# Antibody variants against a bacterial DUF4926 domain-containing protein

The target, a bacterial DUF4926 domain-containing protein: MAAYRELDTVVLRHDIPAAGLKVGDLGAVVHVYAPEAVEVEFVTASGRTQALLTLPVGDVRPVRDNDLLAVRSTAPVQGAA

The starting Fv, with heavy (HC) and light (LC) chains each numbered sequentially: VH: EVQLQESGPSLVKPSQTLSLTCSVTGDSVTNGNWSWIRKFPGNKLEYMGYISSRGRTIYHPSLKSRISITRDTSKNQYYLQLNSVTTEDTATYYCASEDDGVWGAGTTVTVSS VL: DIVLTQSPATLSVTPGDSVSLSCRASQSVLIVLHWYQQKSHESPRLLIKYASTLESGIPSRFSGSGSGTDFTLSINSVETEDFGMYFCQQLLLPPRTFGGGTKLEIK

Modelled complex:
Amino acid sequence: MAAYRELDTVVLRHDIPAAGLKVGDLGAVVHVYAPEAVEVEFVTASGRTQALLTLPVGDVRPVRDNDLLAVRSTAPVQGAA
Amino acid sequence: EVQLQESGPSLVKPSQTLSLTCSVTGDSVTNGNWSWIRKFPGNKLEYMGYISSRGRTIYHPSLKSRISITRDTSKNQYYLQLNSVTTEDTATYYCASEDDGVWGAGTTVTVSS
Amino acid sequence: DIVLTQSPATLSVTPGDSVSLSCRASQSVLIVLHWYQQKSHESPRLLIKYASTLESGIPSRFSGSGSGTDFTLSINSVETEDFGMYFCQQLLLPPRTFGGGTKLEIK
Repeated sequence: MAAYRELDTVVLRHDIPAAGLKVGDLGAVVHVYAPEAVEVEFVTASGRTQALLTLPVGDVRPVRDNDLLAVRSTAPVQGAA
Repeated sequence: EVQLQESGPSLVKPSQTLSLTCSVTGDSVTNGNWSWIRKFPGNKLEYMGYISSRGRTIYHPSLKSRISITRDTSKNQYYLQLNSVTTEDTATYYCASEDDGVWGAGTTVTVSS
Repeated sequence: DIVLTQSPATLSVTPGDSVSLSCRASQSVLIVLHWYQQKSHESPRLLIKYASTLESGIPSRFSGSGSGTDFTLSINSVETEDFGMYFCQQLLLPPRTFGGGTKLEIK
């Protein structure tokens, strides 16, 4: 199992519809409930907290050197053409 | 071995502020997440909120306008303040260590004229 | 808020019986669900964390199972010390919520 520390960046491994999250979303570890779980904050690009969740360690993974970041919007942009 | 003990008044009048103290031994209040939970008459439990190891607070949305959780690291204590209480706030109040799953013995607070 | 519905509300049994207590969530909580026991005039005691992990010091007759929305606490061969209230708690999403409880009482 991966050992997590506060401020580690993690990748969500499956969708969490109730929080508006999808597999691949990035979060930061804000607390470790060792060894079973981590508290993870998911933040939009503008700095707003999308969700603060307690996740089993198996539901996240560490970022990898070969991860390429992409932008995913959580809601339709109003007035967009 | 972490231990928690609640203290504060057992009777508070409506519209006043309820103030409770949790004294922590066996660990530092700067280690882990520390919560307040209350049990209403009829055995309904409500998670009120917590203060994190770094001092961030997370509150139940229904209480957010009148709750405050703070700490004093030099005394190894953390506190609940609940403003503008009504009789509906009558409950047994518990402090708890989220990391260890350990609760205090609880303190019963009655809100009554 | 995620609602946790516990059933039955009361379960009357004889010592030596094996029982199962149900907790159902209004939406998936993954495995982020704890079980607590509370006896009269005592603070709650953590029994099971993350659906199935037995807390240190808890007798092995207690076990937990389930994921998503359906969870079960099982007690194999109930002992007289096991009578009391049992609560489930989800802590996936704020606000963290508790079920209404199941009272385990002597028949």

All structures and outcomes here were model predictions, and none was tested experimentally.

## HC R54H, HC D99W and LC L92M

HC Arg54 formed a salt bridge with target Glu6, HC Asp99 contacted target His31 and Tyr33, and LC Leu92 hydrogen-bonded to target Thr54, backbone to backbone. The variant was predicted to bind far more weakly than the start. Most contacts survived, but the salt bridge became a hydrogen bond and HC Asn33 stopped packing against target His31. The bulky tryptophan may have crowded that site.

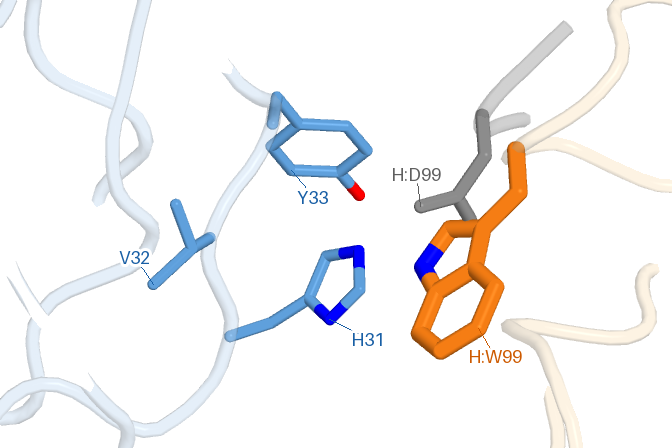
HC D99W beside target His31 and Tyr33, with the old side chain gray, the new one orange and the target blue. These views use one predicted model apiece and draw its polar contacts as dashes; a bond that most other predictions lack is treated as absent in the text.

## HC I58R and LC Y50K

HC Ile58 rested on target Leu52, and LC Tyr50 on target Glu36 and Ala37. These swaps were expected to hurt binding badly. No reliable pose emerged, perhaps because flexible, charged side chains replaced two packing surfaces.

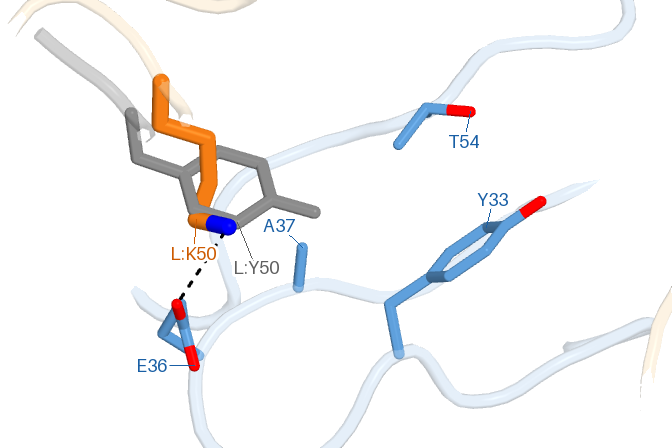
LC Y50K near target Glu36 and Ala37.

## HC E98Y, HC D99Y and LC P94F

HC Glu98 and Asp99 both lay against target Tyr33, while LC Pro94 grazed target Leu52. Predicted binding was much worse. The complex could not be placed with confidence, and three new rings may have been too bulky.

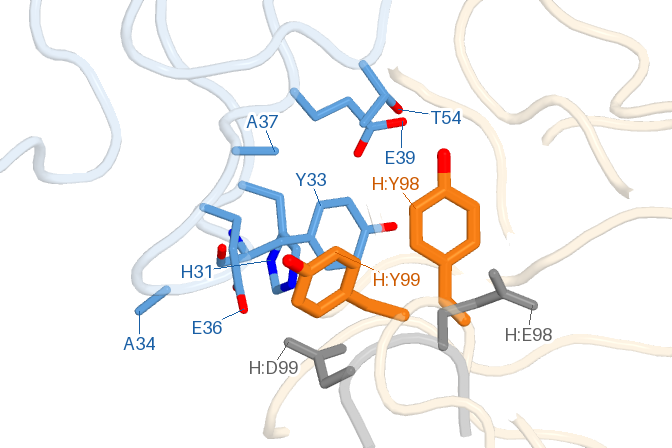
HC E98Y and D99Y, laid onto the earlier pose, near target His31 and Tyr33.

## HC N33G, HC Y50F and LC L92K

HC Asn33 and Tyr50 both hydrogen-bonded to target Glu39, and LC Leu92 paired with the target's Thr54 backbone. The combination was computed to be strongly unfavorable. Its pose was uncertain, but neither glycine nor phenylalanine had a side-chain donor to offer that carboxylate.

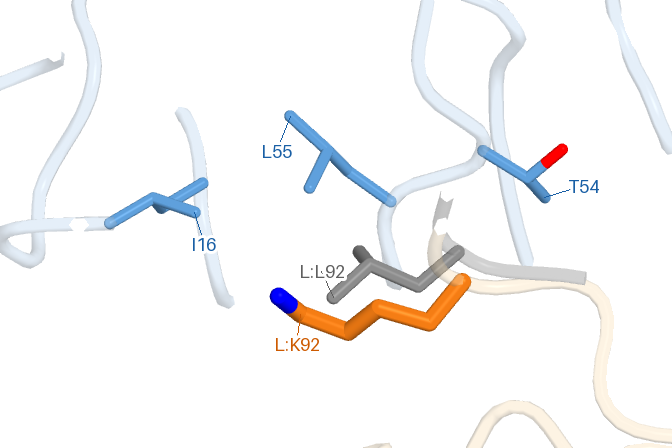
LC L92K near target Ile16, Thr54 and Leu55.

## HC R54K, LC Q27L and LC L91H

HC Arg54 paired with target Glu6, LC Gln27 brushed target Ala18, and LC Leu91 packed on target Thr54 with a backbone hydrogen bond. This variant was predicted to bind more tightly and became the running best.

Lysine kept the salt bridge. LC His91 added a hydrogen bond to target Thr54, as LC Arg96 lost its own, and packed against target Tyr33. A polar ring plausibly suited those neighbors, although no single swap could be credited.

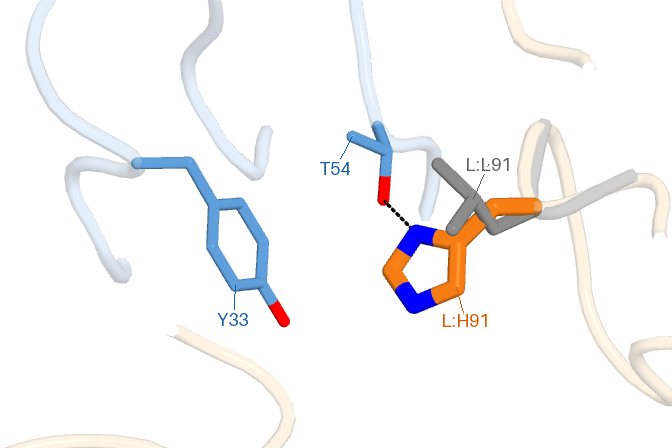
LC L91H beside target Tyr33 and Thr54.

## LC V32P and LC P95Y

LC Val32 sat against target Thr54 and Pro56, whereas LC Pro95 had no lasting contact. The pair was predicted to diminish binding sharply. No dependable pose was found, possibly because adding one proline and removing another reshaped the loops.

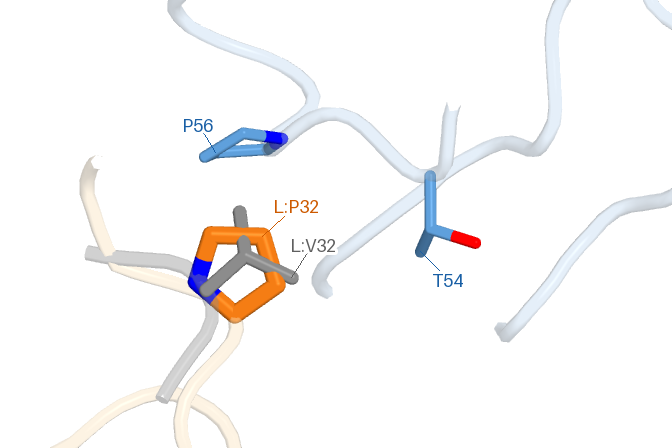
LC V32P near target Thr54 and Pro56.

## HC S53N, LC L27Q and LC H91L

HC Ser53 skimmed target Glu6 and His31. The LC swaps restored starting residues in place of Leu27, near target Ala18, and His91, against target Tyr33 and Thr54. The variant was predicted to bind worse than the running best.

HC Asn53 hydrogen-bonded to target Glu6, but LC residues 91 to 93 loosened from the target's Leu53–Thr54 strand, and LC Arg96 lost its salt bridge to target Glu39. Those losses probably outweighed the gain.

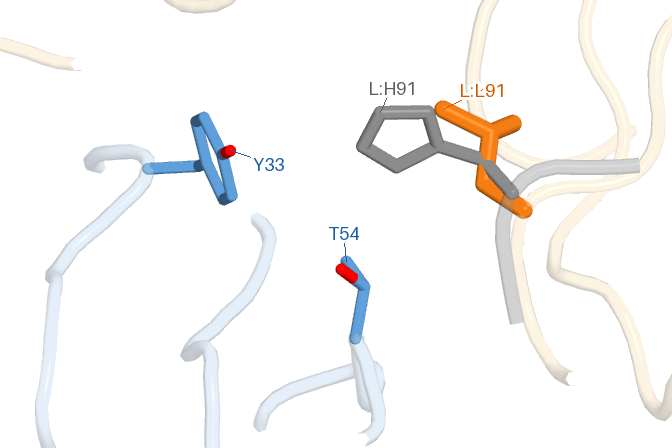
LC H91L beside target Tyr33 and Thr54.

## LC L92F and LC L93M

LC Leu92 held target Thr54 through its backbone, and LC Leu93 touched target Leu53. The swaps were predicted to boost binding and joined the running best.

LC Phe92 kept the backbone bond and packed against target Ile16 and Leu53, while LC Met93 reached target Ala18 as well as Leu53. The broad ring and longer flexible chain apparently covered this hydrophobic patch more fully.

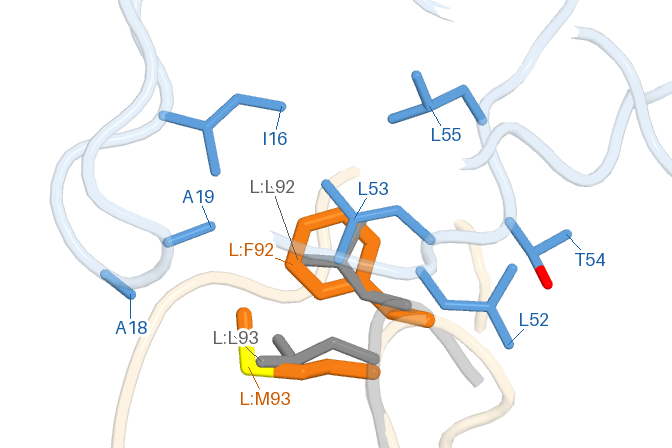
LC L92F and L93M by target Ile16, Ala18 and Leu53.

## LC I31T and LC K49H

LC Ile31 packed against target Pro56, and framework LC Lys49 formed a salt bridge with target Glu36. Predicted binding was essentially unchanged, so the running best stayed. Threonine only grazed the proline and histidine hydrogen-bonded to the glutamate, suggesting some latitude at both sites.

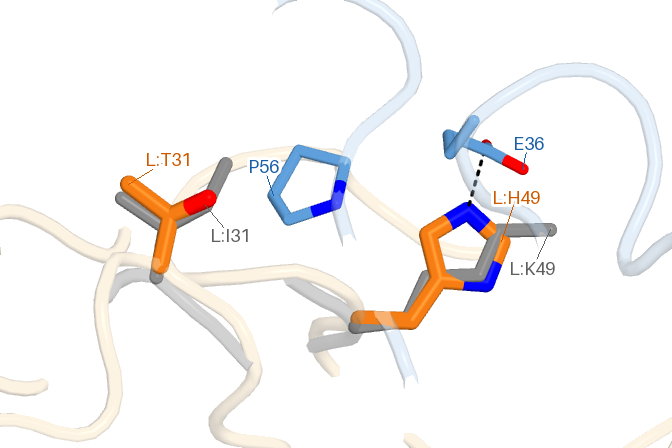
LC I31T and K49H with target Pro56 and Glu36.

## HC R56I, LC L30Q and LC R96K

HC Arg56 and LC Arg96 made salt bridges with target Glu41 and Glu39, respectively, and LC Leu30 leaned on target His14. The variant was predicted to bind more weakly. Both bridges vanished, glutamine made only glancing contacts, and LC Phe92 left the hydrophobic patch. Any of these losses could have contributed.

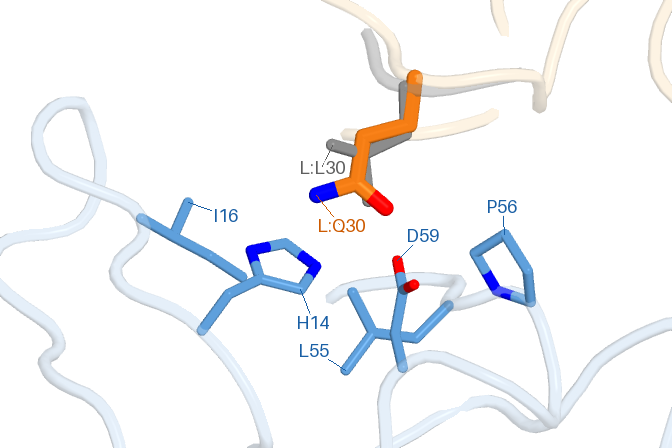
LC L30Q near target His14, Ile16 and Pro56.

## LC L27F, LC I31V and LC R96H

In the running best, LC Leu27 packed on target Ala18, LC Ile31 on target Pro56, and LC Arg96 paired with target Glu39. The swaps were computed to be about neutral and were not kept.

Both hydrophobic replacements retained their partners. LC Pro94 gained packing on target Leu52, while LC Met93 left target Ala18. LC His96 made no stable contact, so that salt bridge seemed dispensable here.

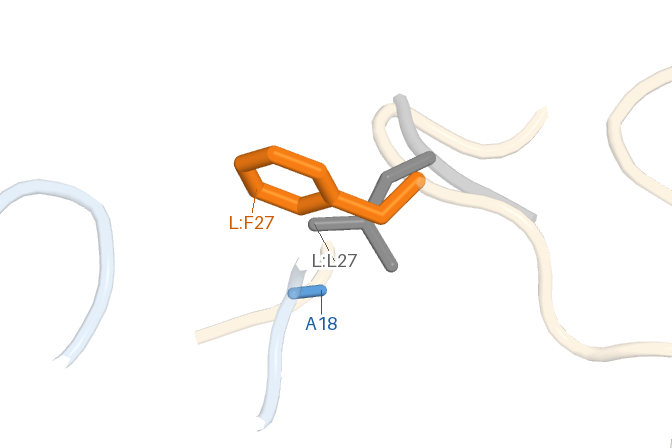
LC L27F beside target Ala18.

## HC E98K, LC V32S and LC M93Q

HC Glu98 touched target Tyr33, LC Val32 target Thr54 and Pro56, and LC Met93 target Ala18 and Leu53. Together the swaps were expected to hurt binding greatly.

HC Lys98 lost steady contact, LC Ser32 traded packing for a hydrogen bond to the target's Thr54 backbone, and LC Gln93 kept only target Leu53. LC Leu30 and Phe92 also lost packing, which new contacts elsewhere apparently failed to offset.

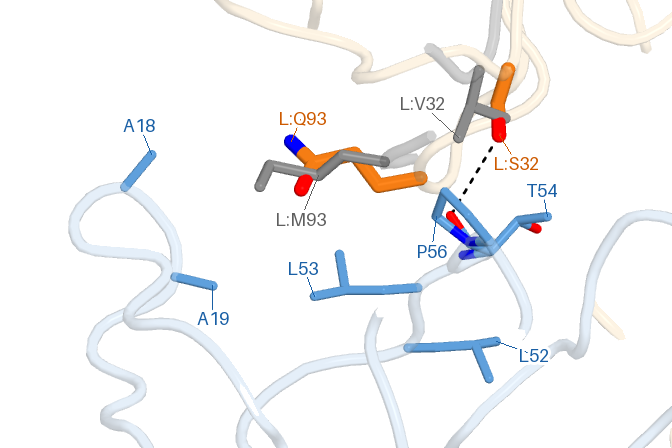
LC V32S and M93Q near target Ala18, Leu53, Thr54 and Pro56.

## HC N33Y and LC L30Q

HC Asn33 packed on target His31 and hydrogen-bonded to target Tyr33 and Glu39, while LC Leu30 touched target His14. This variant was predicted to bind worse. Tyrosine kept the glutamate bond but lost the other, and glutamine packed on target Pro56 instead. The compact amide may have been better at linking two polar partners.

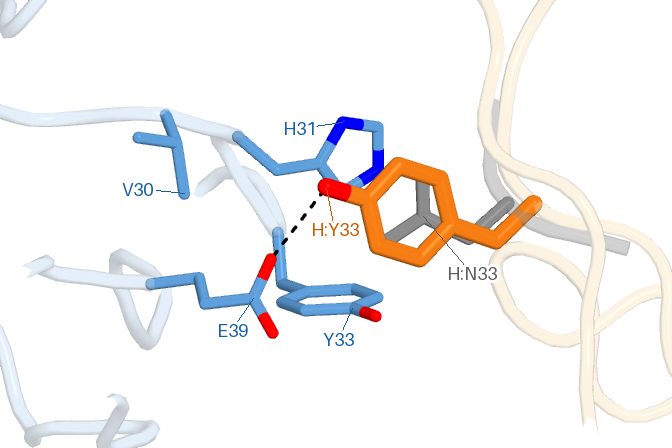
HC N33Y among target His31, Tyr33 and Glu39.

## LC V32S and LC M93Q

These swaps again replaced LC Val32, on target Thr54 and Pro56, and LC Met93, on target Ala18 and Leu53, this time retaining HC Glu98. The pair was computed to be unfavorable, though less severely than with HC E98K.

Serine again bonded to the target backbone, but packing on target Pro56, Ala18 and Ile16 disappeared. The comparison suggested a separate cost for HC Lys98, perhaps from placing positive charge near target His31.

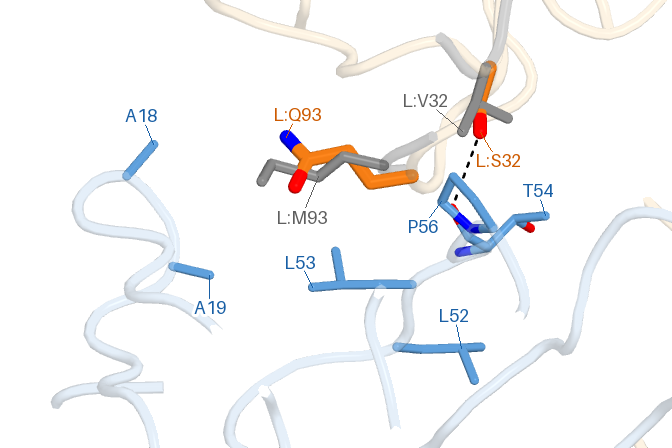
LC V32S and M93Q beside target Ala18, Leu53, Thr54 and Pro56.

## HC D99P, LC Y50L and LC T53R

HC Asp99 engaged target His31 and Tyr33, LC Tyr50 covered target Glu36 and Ala37, and LC Thr53 just reached that glutamate. Much weaker binding was predicted. LC Arg53 gained a salt bridge to target Glu36, but proline made no steady contact and leucine lost target Ala37. The new charge pair seemingly could not compensate.

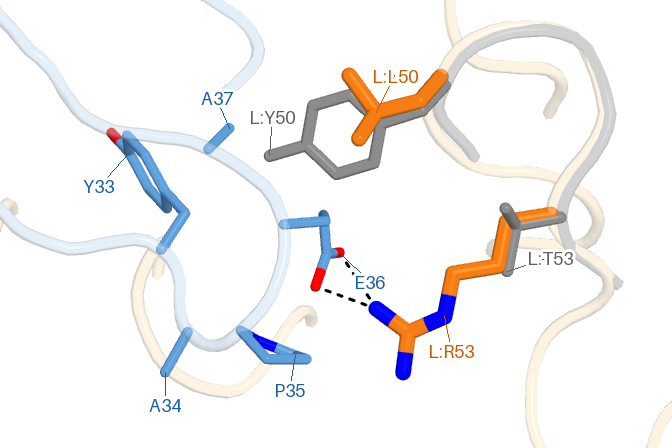
LC Y50L and T53R near target Glu36 and Ala37.

## HC G32S, HC K54R and LC H91L

HC Gly32 brushed target His31, HC Lys54 by now only grazed target Glu6, and LC His91 contacted target Tyr33 and Thr54. The variant was predicted to bind about as well as the running best, which was retained.

HC Arg54 restored the salt bridge. LC Leu91 kept the backbone bond but lost target Tyr33, to which LC Arg96 now hydrogen-bonded. These changes may have balanced out, so histidine did not appear essential.

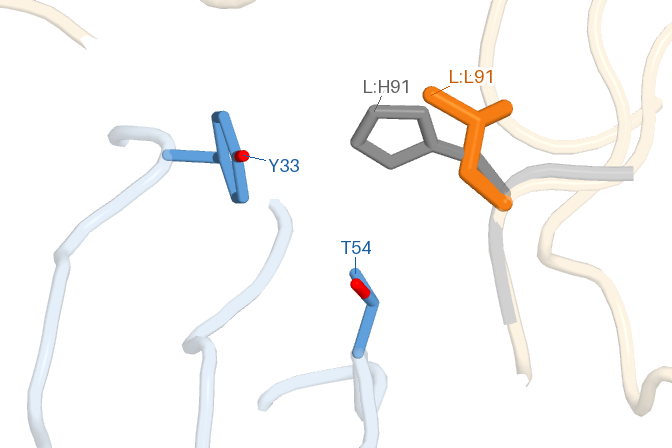
LC H91L with target Tyr33 and Thr54.

## HC Y50I, LC Y50E and LC H91N

HC Tyr50 hydrogen-bonded to target Glu39, LC Tyr50 packed on target Glu36 and Ala37, and LC His91 met target Tyr33 and Thr54. The swaps were predicted to diminish binding drastically. No trustworthy pose resulted; a lost hydroxyl and repulsion between LC Glu50 and target Glu36 were plausible causes.

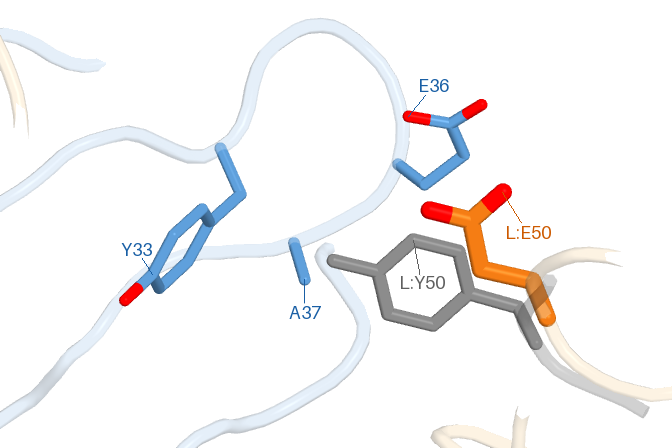
LC Y50E, laid onto the earlier pose, near target Glu36 and Ala37.

## The overall best design

The best design carried HC R54K and LC Q27L, L91H, L92F and L93M. It was predicted to bind far better than the start, with a confidently modelled interface.

Its sequence: VH: EVQLQESGPSLVKPSQTLSLTCSVTGDSVTNGNWSWIRKFPGNKLEYMGYISSKGRTIYHPSLKSRISITRDTSKNQYYLQLNSVTTEDTATYYCASEDDGVWGAGTTVTVSS VL: DIVLTQSPATLSVTPGDSVSLSCRASLSVLIVLHWYQQKSHESPRLLIKYASTLESGIPSRFSGSGSGTDFTLSINSVETEDFGMYFCQQHFMPPRTFGGGTKLEIK

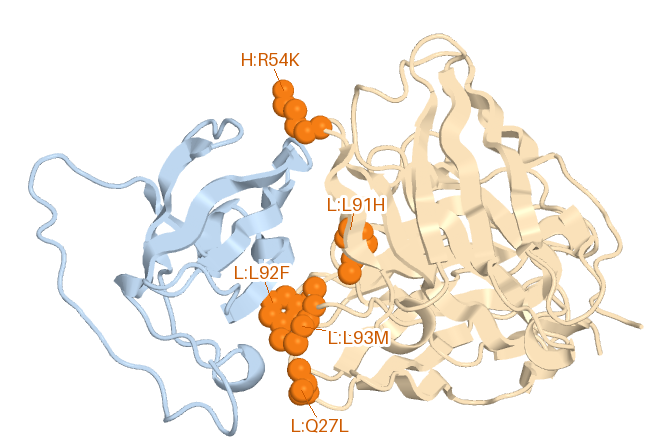
The final complex, with the target pale blue, the binder pale orange and the changed side chains as orange spheres.

## What this target wants

The predictions favored hydrophobic coverage of target Ile16, Ala18 and Leu53 by LC Phe92 and Met93, anchored by backbone bonds from LC 91 and 92 to target Thr54. LC Leu30, Val32 and Tyr50 and HC Ile58 supplied further packing. Around target His31, Tyr33 and Glu39, they favored the donors HC Asn33 and Tyr50 and the acidic HC Glu98 and Asp99. HC Arg56 complemented target Glu41, while HC 54 and LC 27, 31, 49, 91 and 96 tolerated some alternatives.

Because swaps came in groups, most individual roles remained inferences. Overall, the predictions argued against bulky rings at HC 98 and 99, lysine at HC 98, new loop prolines, replacing either chain's Tyr50, and trading hydrophobic packing for polar side chains at LC 30, 32 and 93.